The target was cytochrome c from an Acidobacteriota bacterium, possibly a single domain of it.

Target sequence: MRVPSVVFMVMLLTAGPARAQEPQVFGDLAEVMRGILFPNSNILFDAQTNNPDDPVEAVEGDSTSERFANIYTGWEALENAAVALVESANLIELPRNCELNEEEAGRIGAPAPVEREDWQQYVAGLRAAGQRAYEWAQARVYDDFDVILMTGDVAEACSNCHGVYRDSYTDPPTPRCTPPAED

Starting minibinder sequence: MSLFQKYLEMIEKAGKKGDKEKVIKLLREFAEKSDIDDLEDLSFMTRMMFPGLLNSKDVFKLF

This is the structural model for those sequences.
């Protein structure tokens, strides 16, 4: 009579909780907009007038800043800008404080309402627009119509969120990241 | 109407005529009167409304 003993190799992983920490939020939302999203969206939009297949000599003058401004040009610059958009979607889905203007300095900056469905939809829209821009840049094929579509997708993603959560369009301005009023 | 909305309307009018110099002048005027975040948003909206009118060098010089 048979009894094959099944030998289980039990790998006891005694790893501590060294991996389980939540990502640290370093900057506020306005700093992410200023430092990452604004510069890189402007780079993508330059494709509307500058075909990346035709590199422009980037260096004018002798300053170090002028020479560094164009280290990455052409398709690589566009690809890197698209990466910045996609990664920024990951940054803005985390709760970070919105910057308040000086008249509201007595209010504690509230975390962006990242748990809301509309916030999550706007972040997903930005991620998708960044991913399409990345795929467009990766293809290395310049077509005027595709450039307008790519930059239009980016614009729509930004405007959808800004139209709700940016203080620019109301009088008086609603504070940044204020959820829409409920009925 | 907010200062942002007043300048957005003036920029729209100038941009419909293709008047790049006027658009840049309006953005510089706004920069003297506004904060950096609103200038970023207005310059971005300008590039959205009028594809190809401004480039990134035009925008970054405002700051």
């Amino acid at each position: 009579m048979r009894v094959p003993s099944v030998v289980f190799m039990v790998m006891l992983l005694t790893a501590g909780p060294a991996r389980a920490q939540e990502p640290q939020v370093f900057g506020d939302l306005a700093e992410v907009m200023r430092g990452i999203l604004f510069p890189n969206s402007n780079i993508l939009f330059d494709a509307q007038t500058n075909n990346p297949d035709d590199p422009v000599e980037a260096v004018e003058g002798d300053s170090t800043s002028e020479r560094f401004a164009n280290i990455y040009t052409g398709w690589e610059a566009l690809e890197n800008a698209a990466v910045a958009l996609v990664e920024s979607a990951n940054l803005i889905e985390l709760p970070r404080n919105c910057e308040l203007n000086e008249e509201e300095a007595g209010r504690i900056g509230a975390p962006a309402p990242v748990e809301r469905e509309d916030w999550q939809q706007y972040v997903a829209g930005l991620r998708a627009a960044g991913q399409r821009a990345y795929e467009w840049a990766q293809a290395r094929v310049y077509d005027d119509f595709d450039v307008i579509l790519m930059t239009g997708d980016v614009a729509e993603a930004c405007s959808n969120c800004h139209g709700v959560y940016r203080d620019s369009y109301t009088d008086p301005p609603t504070p940044r990241c204020t959820p829409p009023a409920e009925d | 109407m907010s200062l942002f909305q007043k300048y957005l309307e003036m920029i729209e009018k100038a941009g419909k005529k293709g008047d790049k110099e006027k658009v840049i002048k309006l953005l510089r005027e706004f920069a003297e009167k506004s904060d950096i975040d609103d200038l970023e948003d207005l310059s971005f909206m300008t590039r959205m409304m009028f594809p190809g009118l401004l480039n990134s060098k035009d925008v970054f010089k405002l700051f």

Every structure and outcome here was computed, so what is said about binding is a model's prediction and was never measured.

The first step made two substitutions in the binder, I36→F and G52→N, and the pair was predicted to bind more tightly. In the binder's third helix, I36 had only grazed the target's R34, whereas the larger phenylalanine rested against it. In the loop after that helix, G52 had made a backbone hydrogen bond to the target's Q48, and the asparagine leaned on the target's T49 instead. The binder's R47 also lost a hydrogen bond to the backbone of the target's F45. Added surface contact may have outweighed these losses, though neither substitution was tested alone. Both were carried forward, making this design the parent, the best so far and the basis for the next comparison.

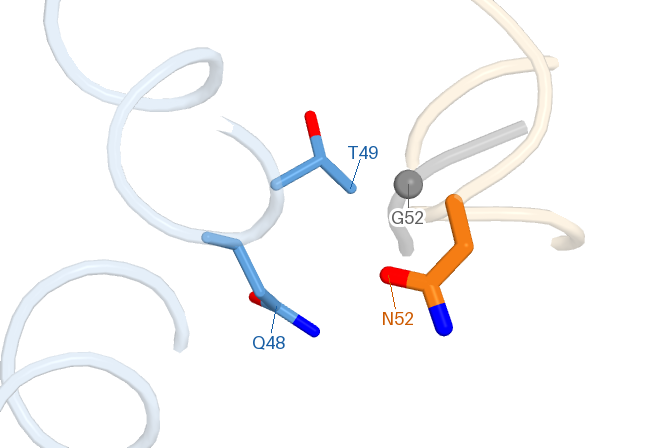
G52→N beside the target's Q48 and T49, with the old side chain in gray, the new one in orange and target residues in blue. Only one of the repeated predictions is pictured each time, with dashes for its possible hydrogen bonds; some don't hold up in repeat predictions, and the text doesn't count them.

Next came D38→S, F44→Y, R47→H and P51→L, which together ranked far worse. The model could not place this variant reliably, so only the old contacts offered clues. In the parent's third helix, F44 lay against the target's F45, A155 and C158, while R47 formed a salt bridge with the target's D46 and hydrogen bonds to its N42. Tyrosine would bring a hydroxyl into a largely nonpolar patch, and histidine has neither arginine's reach nor its dependable charge. The parent was kept.

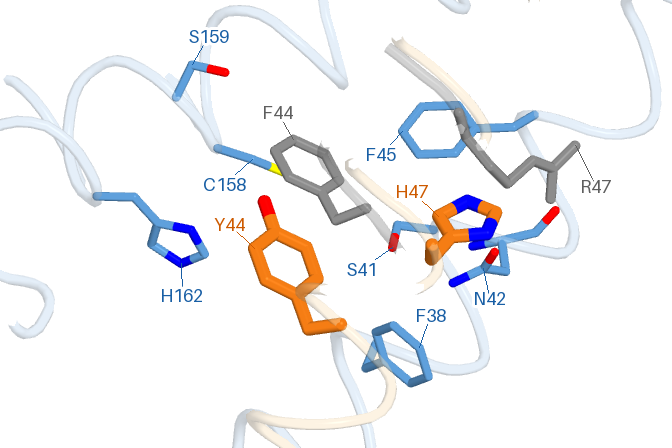
F44→Y and R47→H, overlaid on the parent's pose, near the target's F38, N42, F45 and C158.

With Q5→S, F44→L, R47→A and F63→Y, the binder was far less likely to bind, by the model. Again no trustworthy pose emerged. Alanine could offer none of R47's side-chain bonds, and leucine kept position 44 nonpolar but gave up the flat ring. At the two ends of the binder, Q5 had touched the target's Y169 and F63 its F38, so the damage could have come from several places.

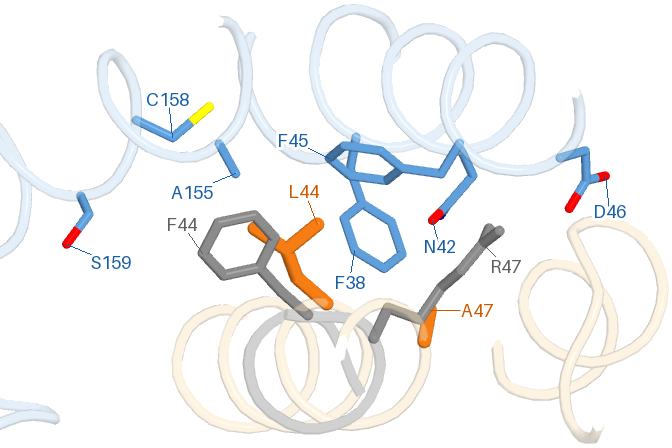
F44→L and R47→A with the target's N42, F45, D46, A155 and C158.

The combination of F4→S, D37→Y, S43→E and P51→S was expected to hurt badly. The binder's D37, early in the third helix, had formed salt bridges with the target's R34 and R176, which a neutral tyrosine cannot do. Serine at position 4 removed a ring that had rested on the target's Y169. The binder's S43 and P51 had hardly reached the target, making them less obvious suspects, but the variant's pose was too uncertain to clear them.

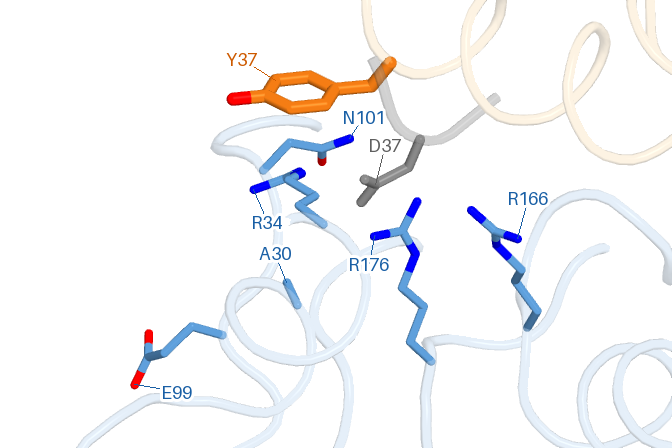
D37→Y among the target's R34, E99, R166 and R176.

Another step brought together F4→Y, D41→G, F60→M and F63→Y, and was predicted to bind much more weakly. The parent's D41 had paired with the target's R166 and hydrogen-bonded to its Y169. Glycine removes that side chain and also tends to loosen a helix. In the binder's fourth helix, F60 had covered the target's F38, P39 and N42, a surface that flexible methionine might fill less well. With no dependable structure for the variant, these remained inferences.

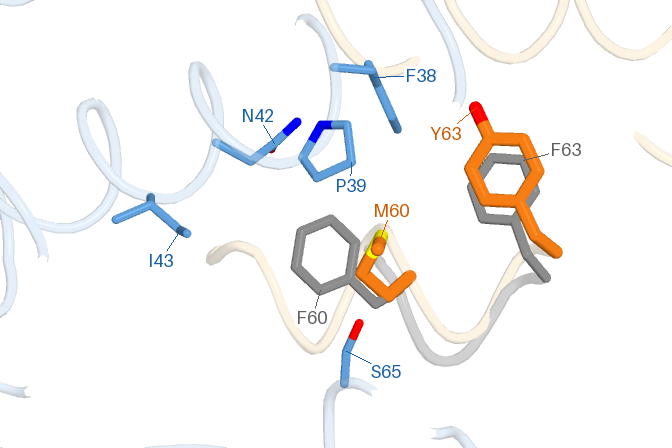
F60→M and F63→Y near the target's F38, P39 and N42.

The model ranked F4→M, E40→H, F44→R and F63→M far below the parent. It found no convincing placement for a binder that had lost aromatic rings facing the target's Y169, F45 and F38. Arginine at position 44 looked especially awkward, since it would put a charge where phenylalanine had met mostly nonpolar side chains.

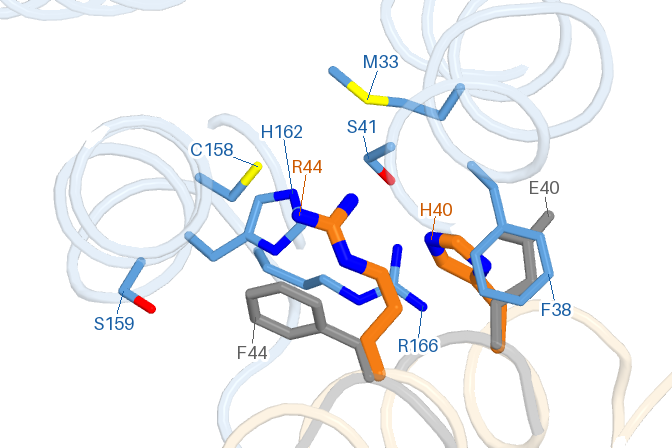
F44→R and E40→H, overlaid on the parent's pose, near the target's M33, F38, C158 and H162.

A smaller step, D37→S with E40→H, also ranked far worse. This time there were new contacts to examine. Histidine lay against the target's R34 and F38, just as the glutamate had. Serine kept a hydrogen bond to the target's R176, but the salt bridges to R34 and R176 were gone, along with a backbone hydrogen bond to its R166. The binder's F44 picked up the target's F38 and S41 without rescuing the result. The lost charge pairing at position 37 was the likeliest explanation, although the histidine could have contributed.

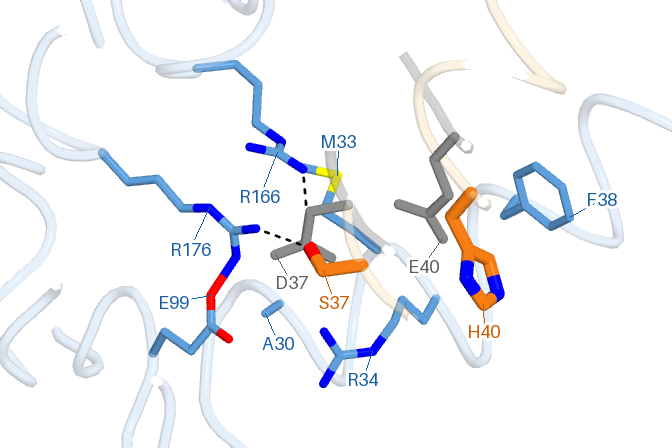
D37→S and E40→H with the target's R34, F38, R166 and R176.

Then came D38→T, E40→M and N52→G, a set that was expected to help. The binder's D38 had sat near the target's D167, where like charges repel, and threonine replaced that encounter with contact against the target's Y169. Methionine at position 40 kept the target's R34 and F38 and reached its M33 too, plausibly a better match for these greasy neighbours than a carboxylate.

Restoring glycine at position 52 brought back the backbone bond to the target's Q48, and the binder's R47 regained its bond to the backbone of the target's F45. The design therefore did not need the earlier asparagine to stay ahead. There were costs as well, since the binder's D41 now lay near the target's D167 and its F60 slipped off the target's F38. All three substitutions went into the new parent, with the credit undivided.

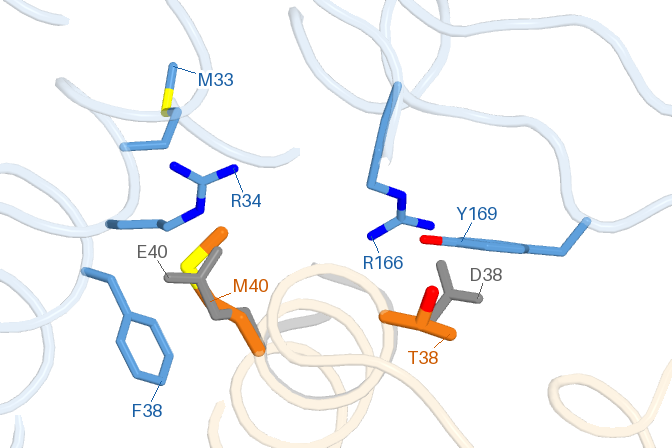
E40→M and D38→T beside the target's M33, R34, F38 and Y169.

On that background, F4→Y, D37→A and F63→K made binding far less likely, by the model. The variant could not be positioned with any certainty. Alanine removed the charge that paired with the target's R34 and R176, echoing the earlier losses at position 37, while lysine put a charged group where the binder's terminal ring had met the target's F38.

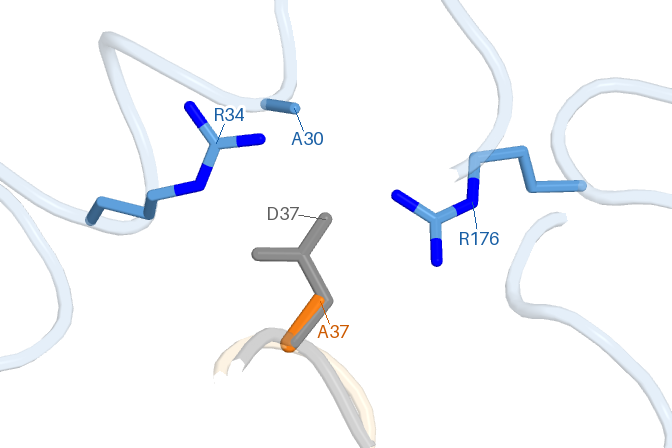
D37→A, overlaid on the parent's pose, with the target's A30, R34 and R176.

Much weaker binding was predicted for D35→T, F36→Y, R47→Y and F60→D. The binder's D35 had no steady partner in the parent, but its R47 was tied to the target's N42, F45 and D46. Tyrosine has bulk and can hydrogen-bond, yet it cannot supply that salt bridge. Aspartate at position 60 swapped a broad ring against the target's P39 and N42 for a short, charged group. Either could have been costly, and no reliable pose was available to separate them.

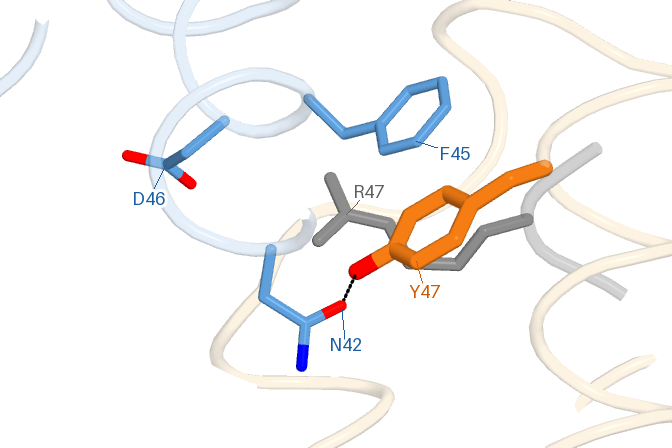
R47→Y facing the target's N42, F45 and D46.

The two substitutions F44→H and F63→Y were expected to do considerable harm. Tyrosine still lay on the target's F38, as F63 had. Histidine kept the target's F38 and F45 and made a hydrogen bond to its S41, but no longer reached its C158. Further away, the binder's S2, F4 and T38 all lost their hold on the target's Y169, although other contacts appeared, including a salt bridge from the binder's D41 to the target's R166. The comparison suggested that a smaller, polar ring served position 44 poorly even with a new hydrogen bond, though the tyrosine was not ruled out.

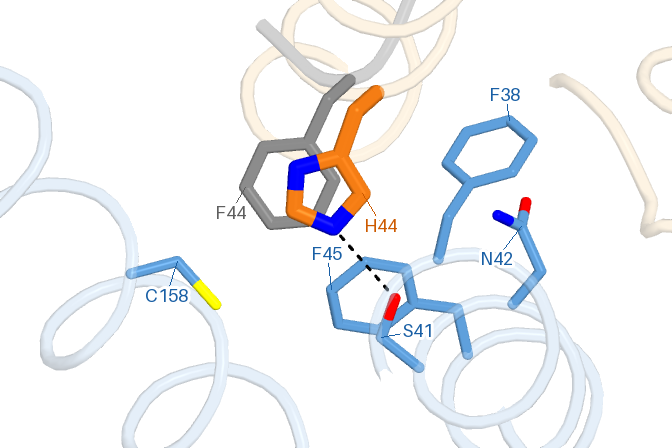
F44→H with the target's F38, S41, F45 and C158.

A variant carrying F44→Y, M48→R and V59→S ranked far behind the parent. Its placement was uncertain, but each substitution made a nonpolar contact more polar. Besides F44, the binder's M48 had lain against the target's A155, and its V59 against the target's F38. Burying hydroxyls or a charge there would probably mean giving up water for little in return.

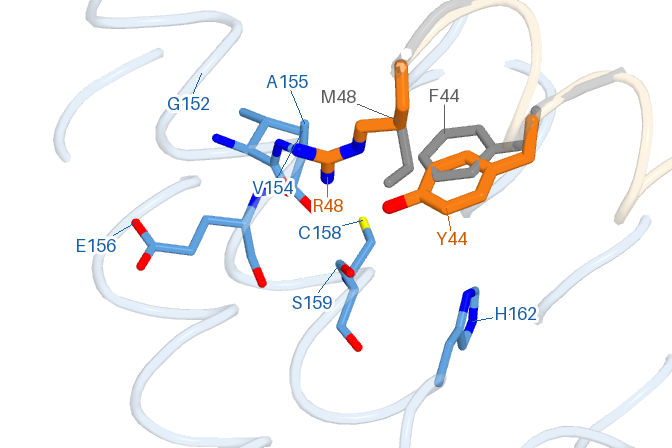
F44→Y and M48→R, overlaid on the parent's pose, near the target's A155, E156, C158 and S159.

The step with D37→N, F44→W, P51→L and F60→T was predicted to bind far more weakly. The model settled on no credible arrangement. Asparagine has roughly aspartate's shape without its charge, and tryptophan may have been too large for the space between the target's F38, F45 and C158. Threonine, meanwhile, could cover much less of the target's P39 and N42 than F60 had.

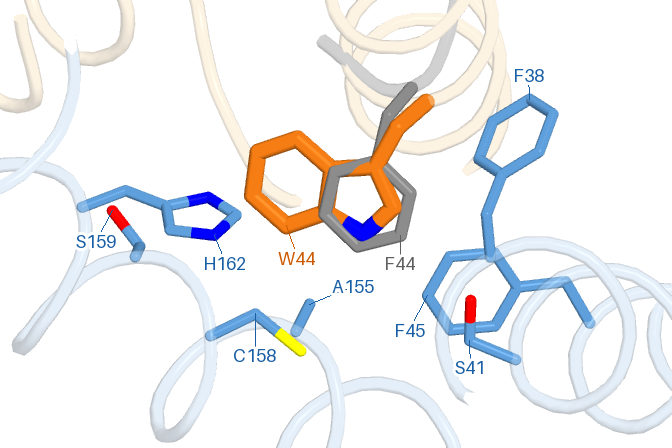
F44→W, overlaid on the parent's pose, among the target's F38, S41, F45 and C158.

Together, L8→M, M45→T, K57→S and V59→I ranked better. In the third helix, M45 had only brushed the target's R166, whereas threonine formed a hydrogen bond with it. In the fourth helix, isoleucine kept valine's contact with the target's F38 and extended to its N42, and the binder's F60 gained the target's S65. Serine at position 57 gave up lysine's contact with the target's V59 and only skimmed its E66. Position 8 had no steady target contact before or after, so the contacts said nothing about its role. The new hydrogen bond and fuller packing were plausible sources of the gain, and all four substitutions passed into the parent.

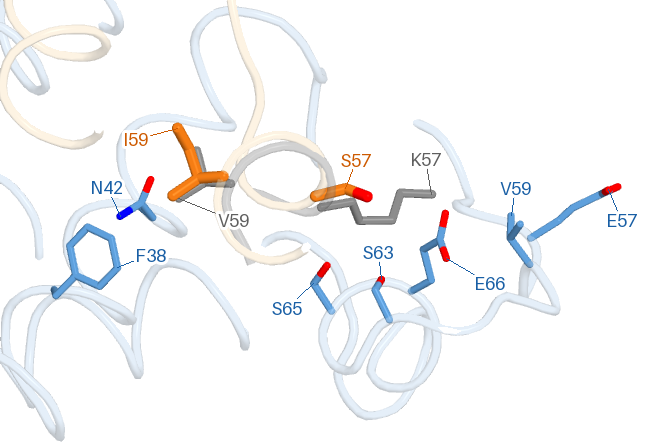
K57→S and V59→I near the target's F38, N42, V59 and E66.

The substitutions Q5→S, F36→H, M40→F and F60→K left the binder much less likely to bind, by the model. Its pose shifted, and positions 5, 36 and 60 lost all steady contact with the target. Before, Q5 had met the target's Y169 and T170, F36 its R34, and F60 its F38, P39, N42 and S65. Phenylalanine at position 40 kept the target's R34 and F38 but missed its M33. The binder's T45 lost its hydrogen bond to the target's R166, and new contacts from the binder's D41 and M48 evidently did not compensate. The parent stood.

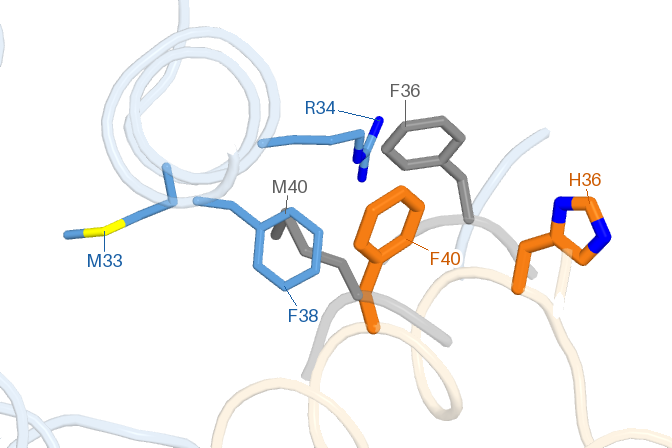
M40→F and F36→H beside the target's M33, R34 and F38.

The best design overall thus carried L8→M, I36→F, D38→T, E40→M, M45→T, K57→S and V59→I. It ranked far better than the starting design, and the model was confident of its interface.

Final sequence: MSLFQKYMEMIEKAGKKGDKEKVIKLLREFAEKSDFDTLMDLSFTTRMMFPGLLNSSDIFKLF

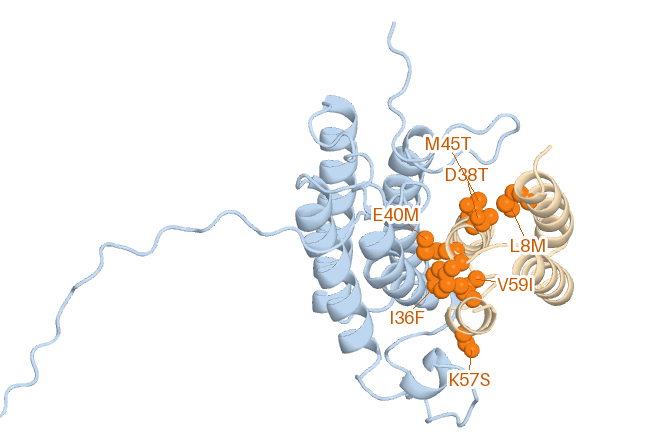
The whole final complex, with the target in pale blue, the binder in pale orange and the side chains that differ from the start as orange spheres.

What did this target want from a binder? Because substitutions always came in groups, the answer rested on recurring patterns. The predictions favored a third helix with aspartate at 37 facing the target's R34 and R176, phenylalanine at 44 against its F38, F45 and C158, and arginine at 47 engaging its N42 and D46. Every variant that replaced one of these ranked far worse.

Around that core, the predictions favored nonpolar cover, with the binder's F36 and M40 by the target's R34, M48 by its A155, and I59, F60 and F63 around its F38. The best design also kept F4, Q5 and D41 against the target's Y169, with small, neutral threonines at 38 and 45 meeting the target's Y169 and R166. The changes to avoid, by these predictions, were removing the charge at 37 or 47, altering the size or polarity of the ring at 44, and putting polar or charged groups into the nonpolar contacts around the target's F38 and A155.